Fitting a nanobody to ribosome-binding factor A

The surface this nanobody covers on ribosome-binding factor A from Acholeplasmataceae spans a patch of beta sheet, an adjoining loop, and the C-terminal helix with its tail. It mixes charged side chains with exposed hydrophobic ones.

Target sequence: MSISLERLQSLFLRELAVIVNKDRKIKGQMYFNITEVRITKDRSIATIFYTILSDEKEDLERANEILNSLNKQIRLELSKKVRDIRRMPELKFKYDDTLAYGNKIDKILKELNTKTE

Starting nanobody: EVQLVESGGGLVQPGGSLRLSCAASGRTGGLDVMAWYRQAPGKGRELVAGIINGGYTRYADSVKGRFTISRDNAKNTLYLQMNSLRPEDTAVYYCAAAEVDYDSSGDYIPGDVDYWGQGTLVTVSS

Predicted starting complex, target first:
Amino acid sequence: MSISLERLQSLFLRELAVIVNKDRKIKGQMYFNITEVRITKDRSIATIFYTILSDEKEDLERANEILNSLNKQIRLELSKKVRDIRRMPELKFKYDDTLAYGNKIDKILKELNTKTE
Amino acid sequence: EVQLVESGGGLVQPGGSLRLSCAASGRTGGLDVMAWYRQAPGKGRELVAGIINGGYTRYADSVKGRFTISRDNAKNTLYLQMNSLRPEDTAVYYCAAAEVDYDSSGDYIPGDVDYWGQGTLVTVSS
Repeated sequence: MSISLERLQSLFLRELAVIVNKDRKIKGQMYFNITEVRITKDRSIATIFYTILSDEKEDLERANEILNSLNKQIRLELSKKVRDIRRMPELKFKYDDTLAYGNKIDKILKELNTKTE
Repeated sequence: EVQLVESGGGLVQPGGSLRLSCAASGRTGGLDVMAWYRQAPGKGRELVAGIINGGYTRYADSVKGRFTISRDNAKNTLYLQMNSLRPEDTAVYYCAAAEVDYDSSGDYIPGDVDYWGQGTLVTVSS
């Protein structure tokens, strides 16, 4: 019986929060707050949204470099924790820009077709 | 199939309050966005308020500060608390829900409202 996308996204969020912040190569460098996981309908890609405790450009660039350099390792650790899926998605880490997120809800609501059929 | 059933409409005096409810039933998993729309006589259907997973909300300018949208995921119920009601709020209020798809960059792929309720009439008149 396959896990729903909603449940898989929730499971990834919980497990990745632990994996990223307890990793020895990350610990002491930066704290990552995982805010959302979005998985494509075909389950091929998981986009992992995160924030850090700084809004400085240098820290944002460093956060991106850290997560990208450890992407394969993080994905491997996740696969050990999430065993009952046919395919582990590719992971893409993306900074959670509050403005971009607010634009998402505006776009969703403005673009919904409201015609009754 | 998902079914949306609105309740809580009625006749109220200007300045009054109403709380609308929308009970979702059926296969409600994956309803990523829910919203209230309204349609006044002779006008098109307009967004009143929306909420997405994560609790982020959006309100039409005409209702900001007066209306509050909320969602109880355990009960699969969407609410609209309407305070300080005005005659121009008179309309049929519709509950709407949609599933959201994401592209490879994690961005929303535009789509249609998947489910509509039957509507509940709110009349604000002295």

All structures and binding effects here are computed, and none comes from an experiment. A script chooses the mutations and applies them to the running best, which changes only when a mutant improves on it. Numbering is sequential along each chain, with no antibody scheme, and residues belong to the nanobody unless marked as the target's.

What does I52F+Y102I+S104Y do to the starting design?

Prediction: Binding is improved, and this mutant becomes the running best. The start cannot be placed reliably, but now F52 in CDR2 rests on target helix residues Y101 and I105. In CDR3, I102 covers target R38, I39, T40 and F49, while Y104 lies against target T40, D42 and I45 and hydrogen-bonds to that aspartate. Gripping both helix and sheet may settle the pose, though no single mutation can take the credit.

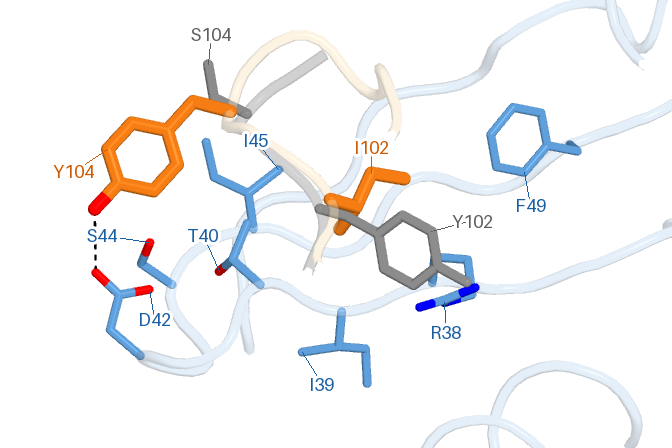
Y102I+S104Y is shown near target R38, T40, D42 and F49, with old side chains gray, new ones orange and target residues blue. Each close-up shows one of several predicted models, with close polar atoms joined by dashes; the description keeps to bonds found in a majority of the models.

How does F52W+S105D+P110V fare?

Prediction: Together they improve binding, and all three carry forward. W52 keeps the contact with target I105, reaches target I108 and hydrogen-bonds to target Y101, something a phenylalanine ring has no polar group for. V110 in CDR3 adds target I108 to proline's contact with target E111. D105 retains a backbone hydrogen bond to target K94, so fuller coverage of the helix is the more visible explanation.

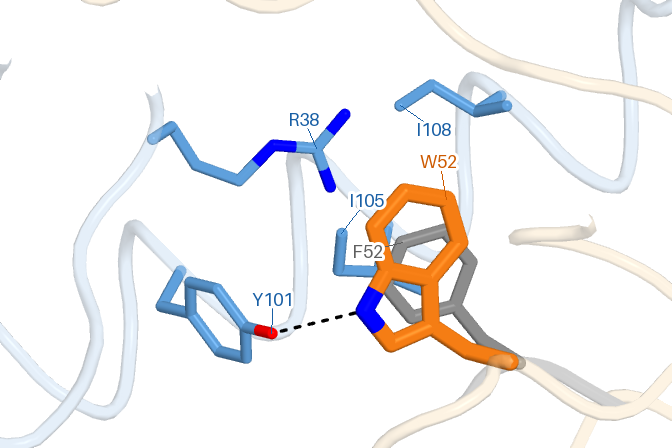
F52W is shown with target R38, Y101, I105 and I108.

What about I51Y+G106N+Y108N?

Prediction: Binding is greatly reduced, with no dependable pose. Previously, Y108 hydrogen-bonds to target E36 and leans on target R38, I105 and I108, a span asparagine probably cannot cover. Replacing G106 may also strain the backbone where it bonds to target K94.

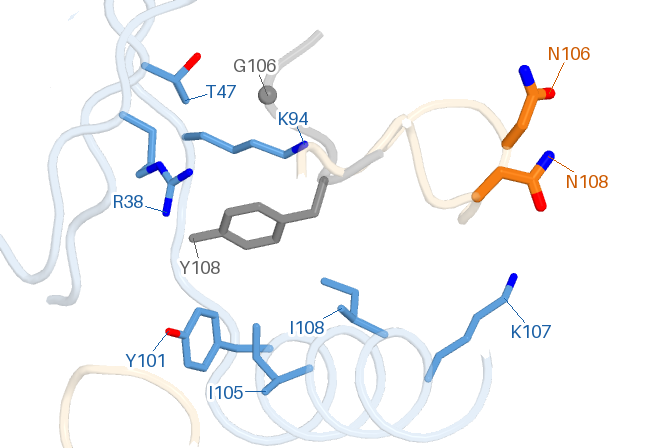
G106N+Y108N is overlaid on the earlier pose, near target R38, K94, I105 and I108.

Does I51V make a difference?

Prediction: Binding is essentially unchanged, so I51 stays. Either side chain at this CDR2 position only grazes target L109, which suggests that the missing carbon contributes little.

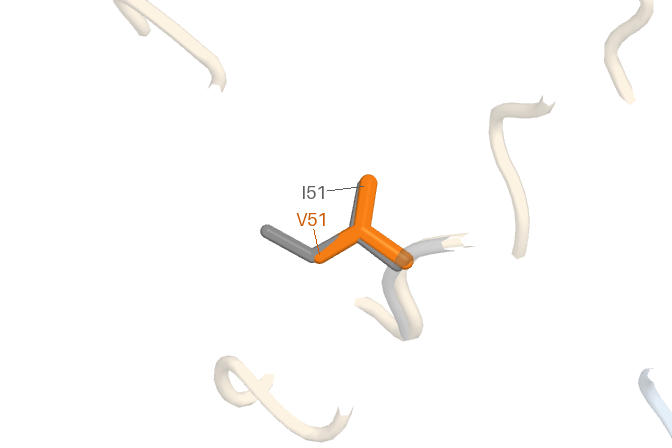
I51V is shown with no target residue near enough to draw.

What happens with Y104W?

Prediction: This swap reduces binding. Tryptophan keeps the contact with target I45 and a backbone bond to target K92, but loses target T40 and D42, including the hydrogen bond. Tyrosine's shape and hydroxyl appear to suit this loop better than the larger ring does.

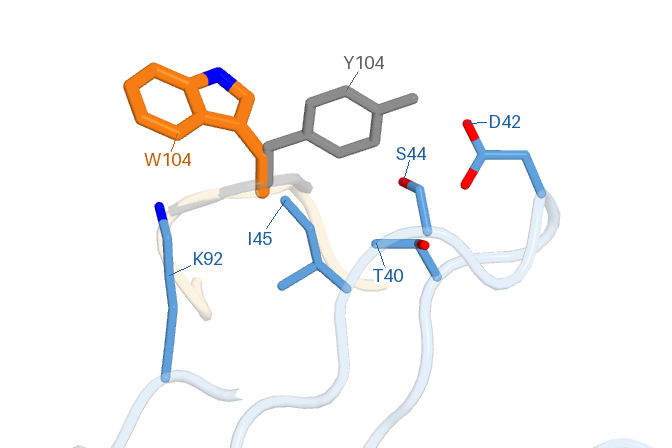
Y104W is shown beside target T40, D42, I45 and K92.

How does G50F+R58K+D107I compare?

Prediction: Binding is reduced. F50 in CDR2 gains hydrophobic contacts along the target helix, and K58 preserves arginine's salt bridge to target D106. However, I107 cannot form aspartate's salt bridges to target K94 and K104, and V33, Y37 and Y56 each lose a contact. These losses may outweigh the added packing.

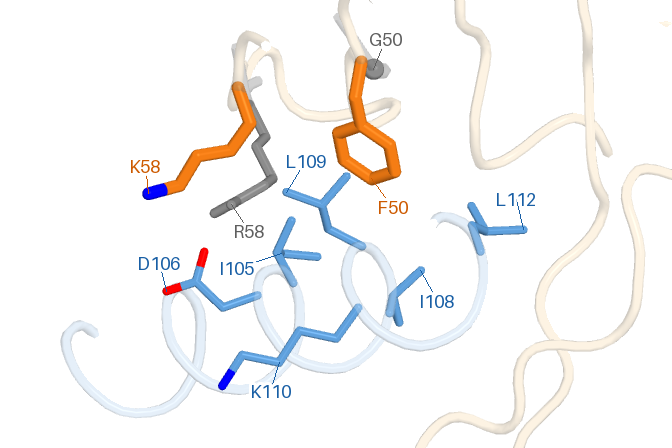
G50F+R58K is shown with target I105, D106, L109 and L112.

What is the effect of D32A in CDR1?

Prediction: The result is reduced binding. Alanine gives up the salt bridge to target R38, and Y56 loses its hydrogen bond to target D106. A new salt bridge between D112 and target K115 apparently does not compensate.

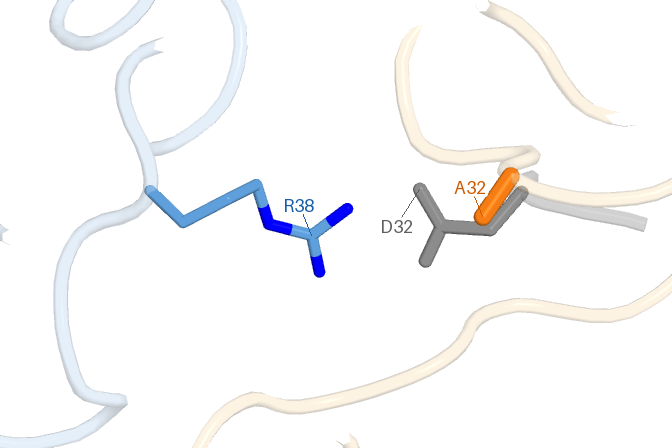
D32A is shown next to target R38.

And W52I+Y104S+V113I?

Prediction: Binding is sharply reduced. I52 holds only target I105, and S104 keeps only its backbone bond to target K92. In CDR3, I113 still meets target L112 but loses target T114 and a backbone bond to target N113. Removing both aromatic anchors is a plausible cause, although Y56 also loses helix contacts.

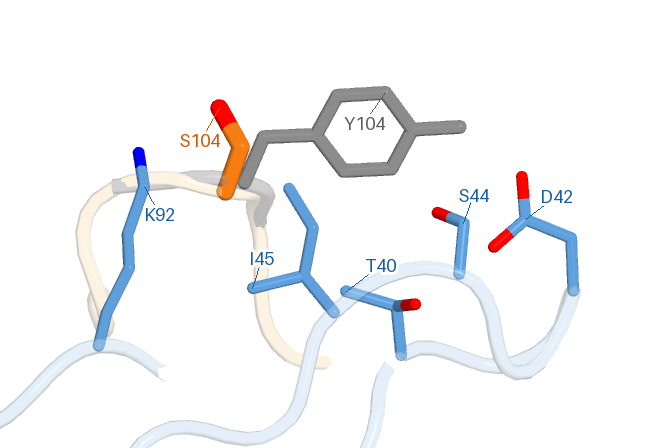
Y104S is shown with target T40, D42, I45 and K92.

Where does Y56H+I102N+V110H lead?

Prediction: It leaves binding greatly reduced and the placement uncertain. In the running best, Y56 and V110 lie along the target helix while I102 sits against target R38, T40 and F49. More polar replacements probably match these partly greasy surfaces poorly.

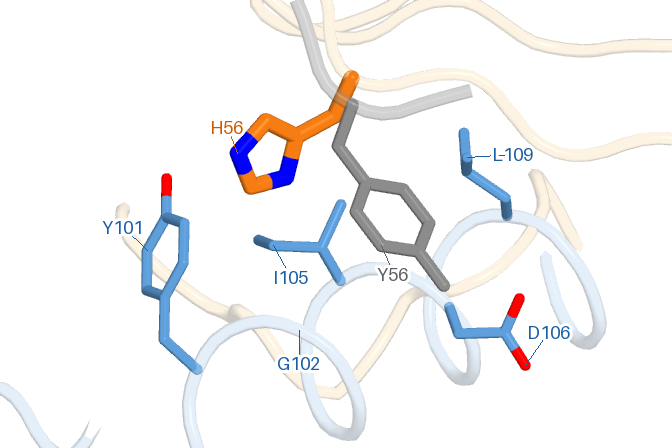
Y56H is superimposed on the earlier pose, beside target G102, I105, D106 and L109.

What does D114A do?

Prediction: Binding is improved, giving a new running best. The aspartate, late in CDR3, has no steady partner, whereas alanine rests against target K115. The pose shifts, and framework Y37 now meets target L112 and N113 and hydrogen-bonds to the backbone of target L109. The benefit may come from this reseating, even though it costs some contacts, including the D32 salt bridge to target R38.

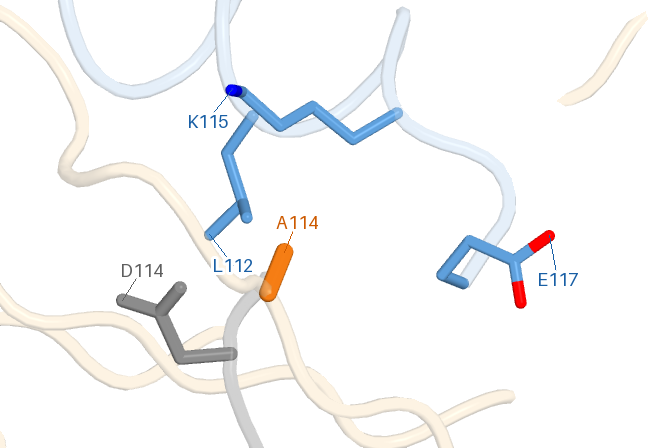
D114A is shown near target L112, K115 and E117.

How does the design respond to W52I+I102F+V110P?

Prediction: There is a large reduction in binding. I52 loses target Y101 and I108, and F102 keeps only target R38 from isoleucine's broad patch on the sheet. P110 loses the backbone hydrogen bond to target E111, consistent with proline lacking an amide hydrogen. New polar contacts elsewhere seem unable to make up the difference.

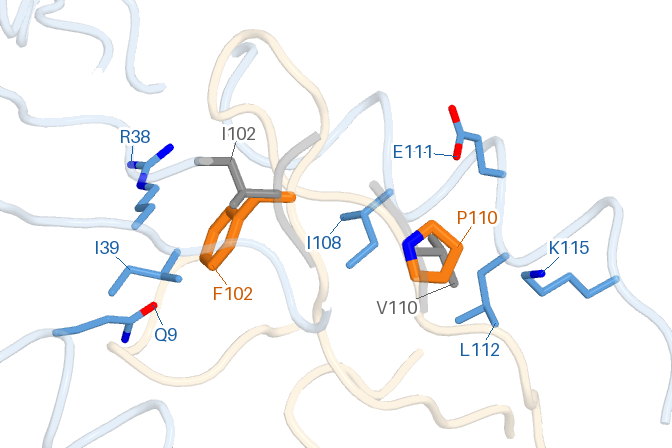
I102F+V110P is shown with target R38, I39, I108 and E111.

What comes of V33W+D101W+V110N?

Prediction: Binding is strongly reduced, and no reliable pose emerges. Both original valines touch target I108, while D101 only skims target R38 and K41. Bulk at 33 in CDR1 or polarity at 110 could disrupt the fit on the helix, but their effects cannot be separated.

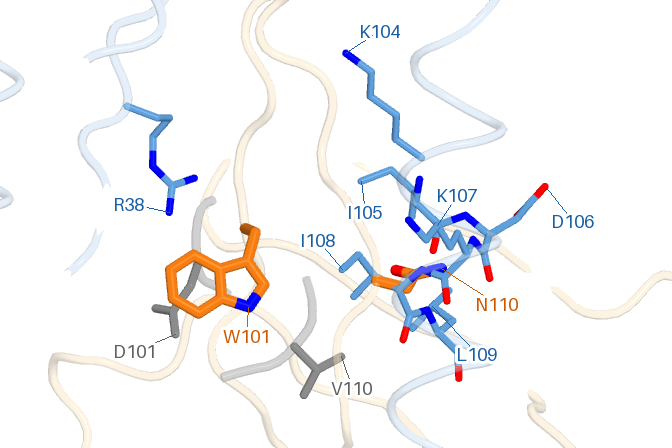
D101W+V110N is laid over the earlier pose, near target R38, K104, I105 and I108.

What about Y104F+D107G+Y115F?

Prediction: Binding is much reduced. Without the hydroxyl, F104 loses the hydrogen bond to target D42, along with packing there and on target T40. G107 forfeits the salt bridge to target K94, and W52 loses its bond to target Y101. Position 115 merely brushes target E117 either way, making the lost polar links the likelier cause.

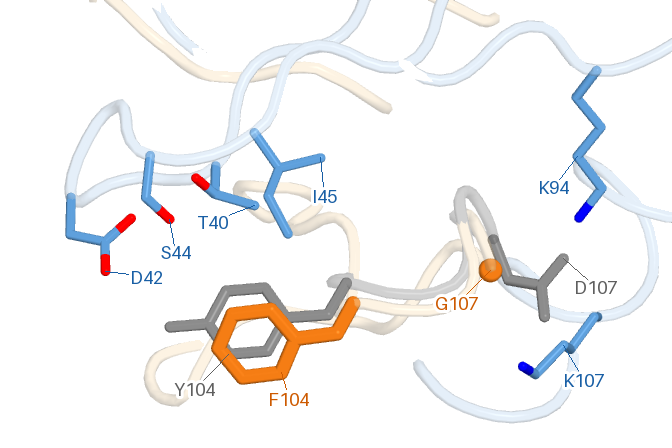
Y104F+D107G is shown with target T40, D42, I45 and K94.

Does D101T change anything?

Prediction: It reduces binding. Threonine turns a glancing contact with target K41 into packing, so the local contacts do not explain the result. The loss of W52's hydrogen bond to target Y101 may contribute.

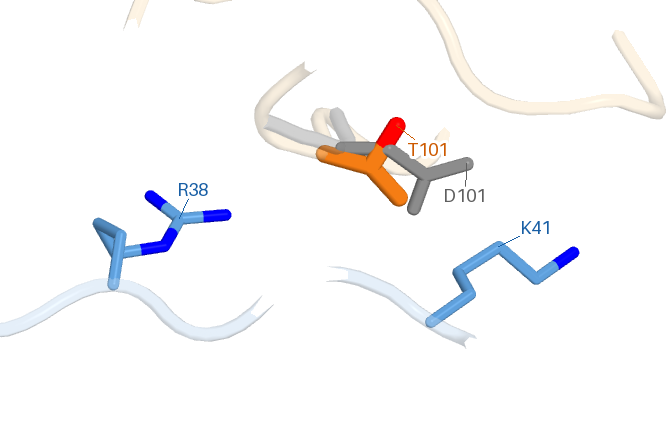
D101T is shown beside target R38 and K41.

How does R58N+Y104N+I109L turn out?

Prediction: Binding is reduced. N58 trades the salt bridge with target D106 for a hydrogen bond, and the shorter N104 no longer reaches target T40 or D42. Position 109 stays peripheral, so the other two mutations probably matter more.

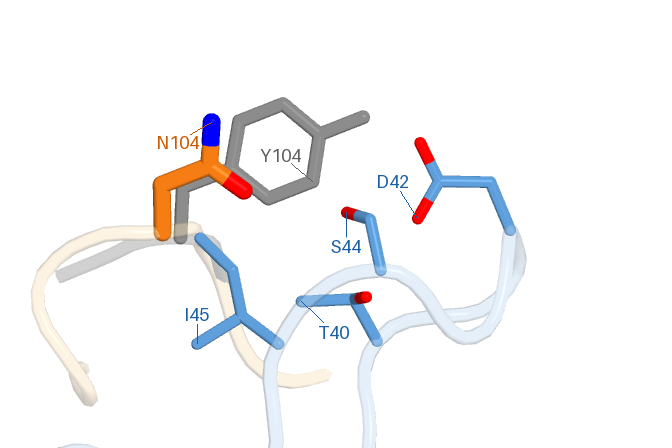
Y104N is shown with target T40, D42, S44 and I45.

What happens with W52I+Y104D+V110P?

Prediction: This combination greatly reduces binding. I52 lets go of target Y101 and I108, while P110 keeps valine's packing but loses its backbone bond to target E111. D104 loses target T40 and D42, and may be repelled by the latter's like charge.

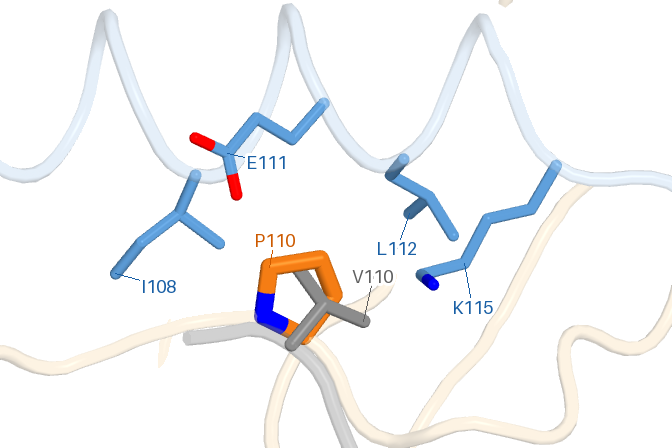
V110P is shown with target I108, E111, L112 and K115.

The overall best is the D114A mutant, which differs from the start by I52W+Y102I+S104Y+S105D+P110V+D114A. Its predicted binding is greatly improved over the start, and its interface is modelled with moderate confidence.

Final nanobody: EVQLVESGGGLVQPGGSLRLSCAASGRTGGLDVMAWYRQAPGKGRELVAGIWNGGYTRYADSVKGRFTISRDNAKNTLYLQMNSLRPEDTAVYYCAAAEVDIDYDGDYIVGDVAYWGQGTLVTVSS

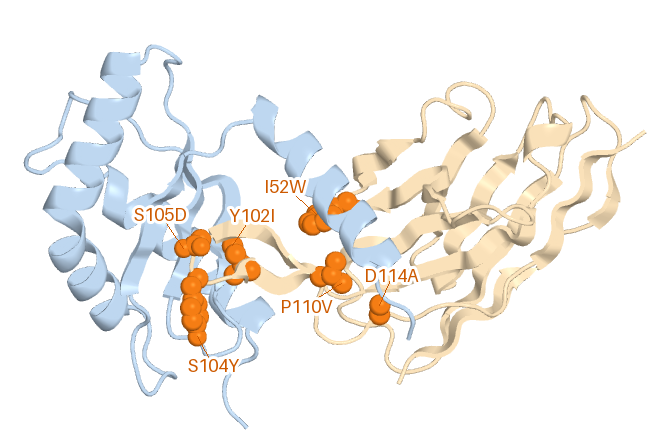
The whole final complex shows the target in pale blue and the nanobody in pale orange, with side chains that differ from the start as orange spheres.

The predictions favor a binder that holds the target's helix and sheet together. On the helix, they favor tryptophan at 52 for packing plus a hydrogen bond, compact hydrophobic valine at 110, tyrosine at 56 and a positive charge at 58 facing target D106. On the sheet and loop, they favor branched isoleucine at 102, tyrosine at 104 reaching target D42, and an acid at 107 facing target K94. Y108 bridges the two regions, and a small, neutral alanine at 114 suits the target's tail.

The clearest evidence is for Y104 and A114, each tested by a single mutation; most other preferences are inferred from combinations. The predictions argue against shrinking the aromatic anchors, making 102 or 110 polar, putting proline at 110, or adding bulk at the expense of existing hydrogen bonds and salt bridges.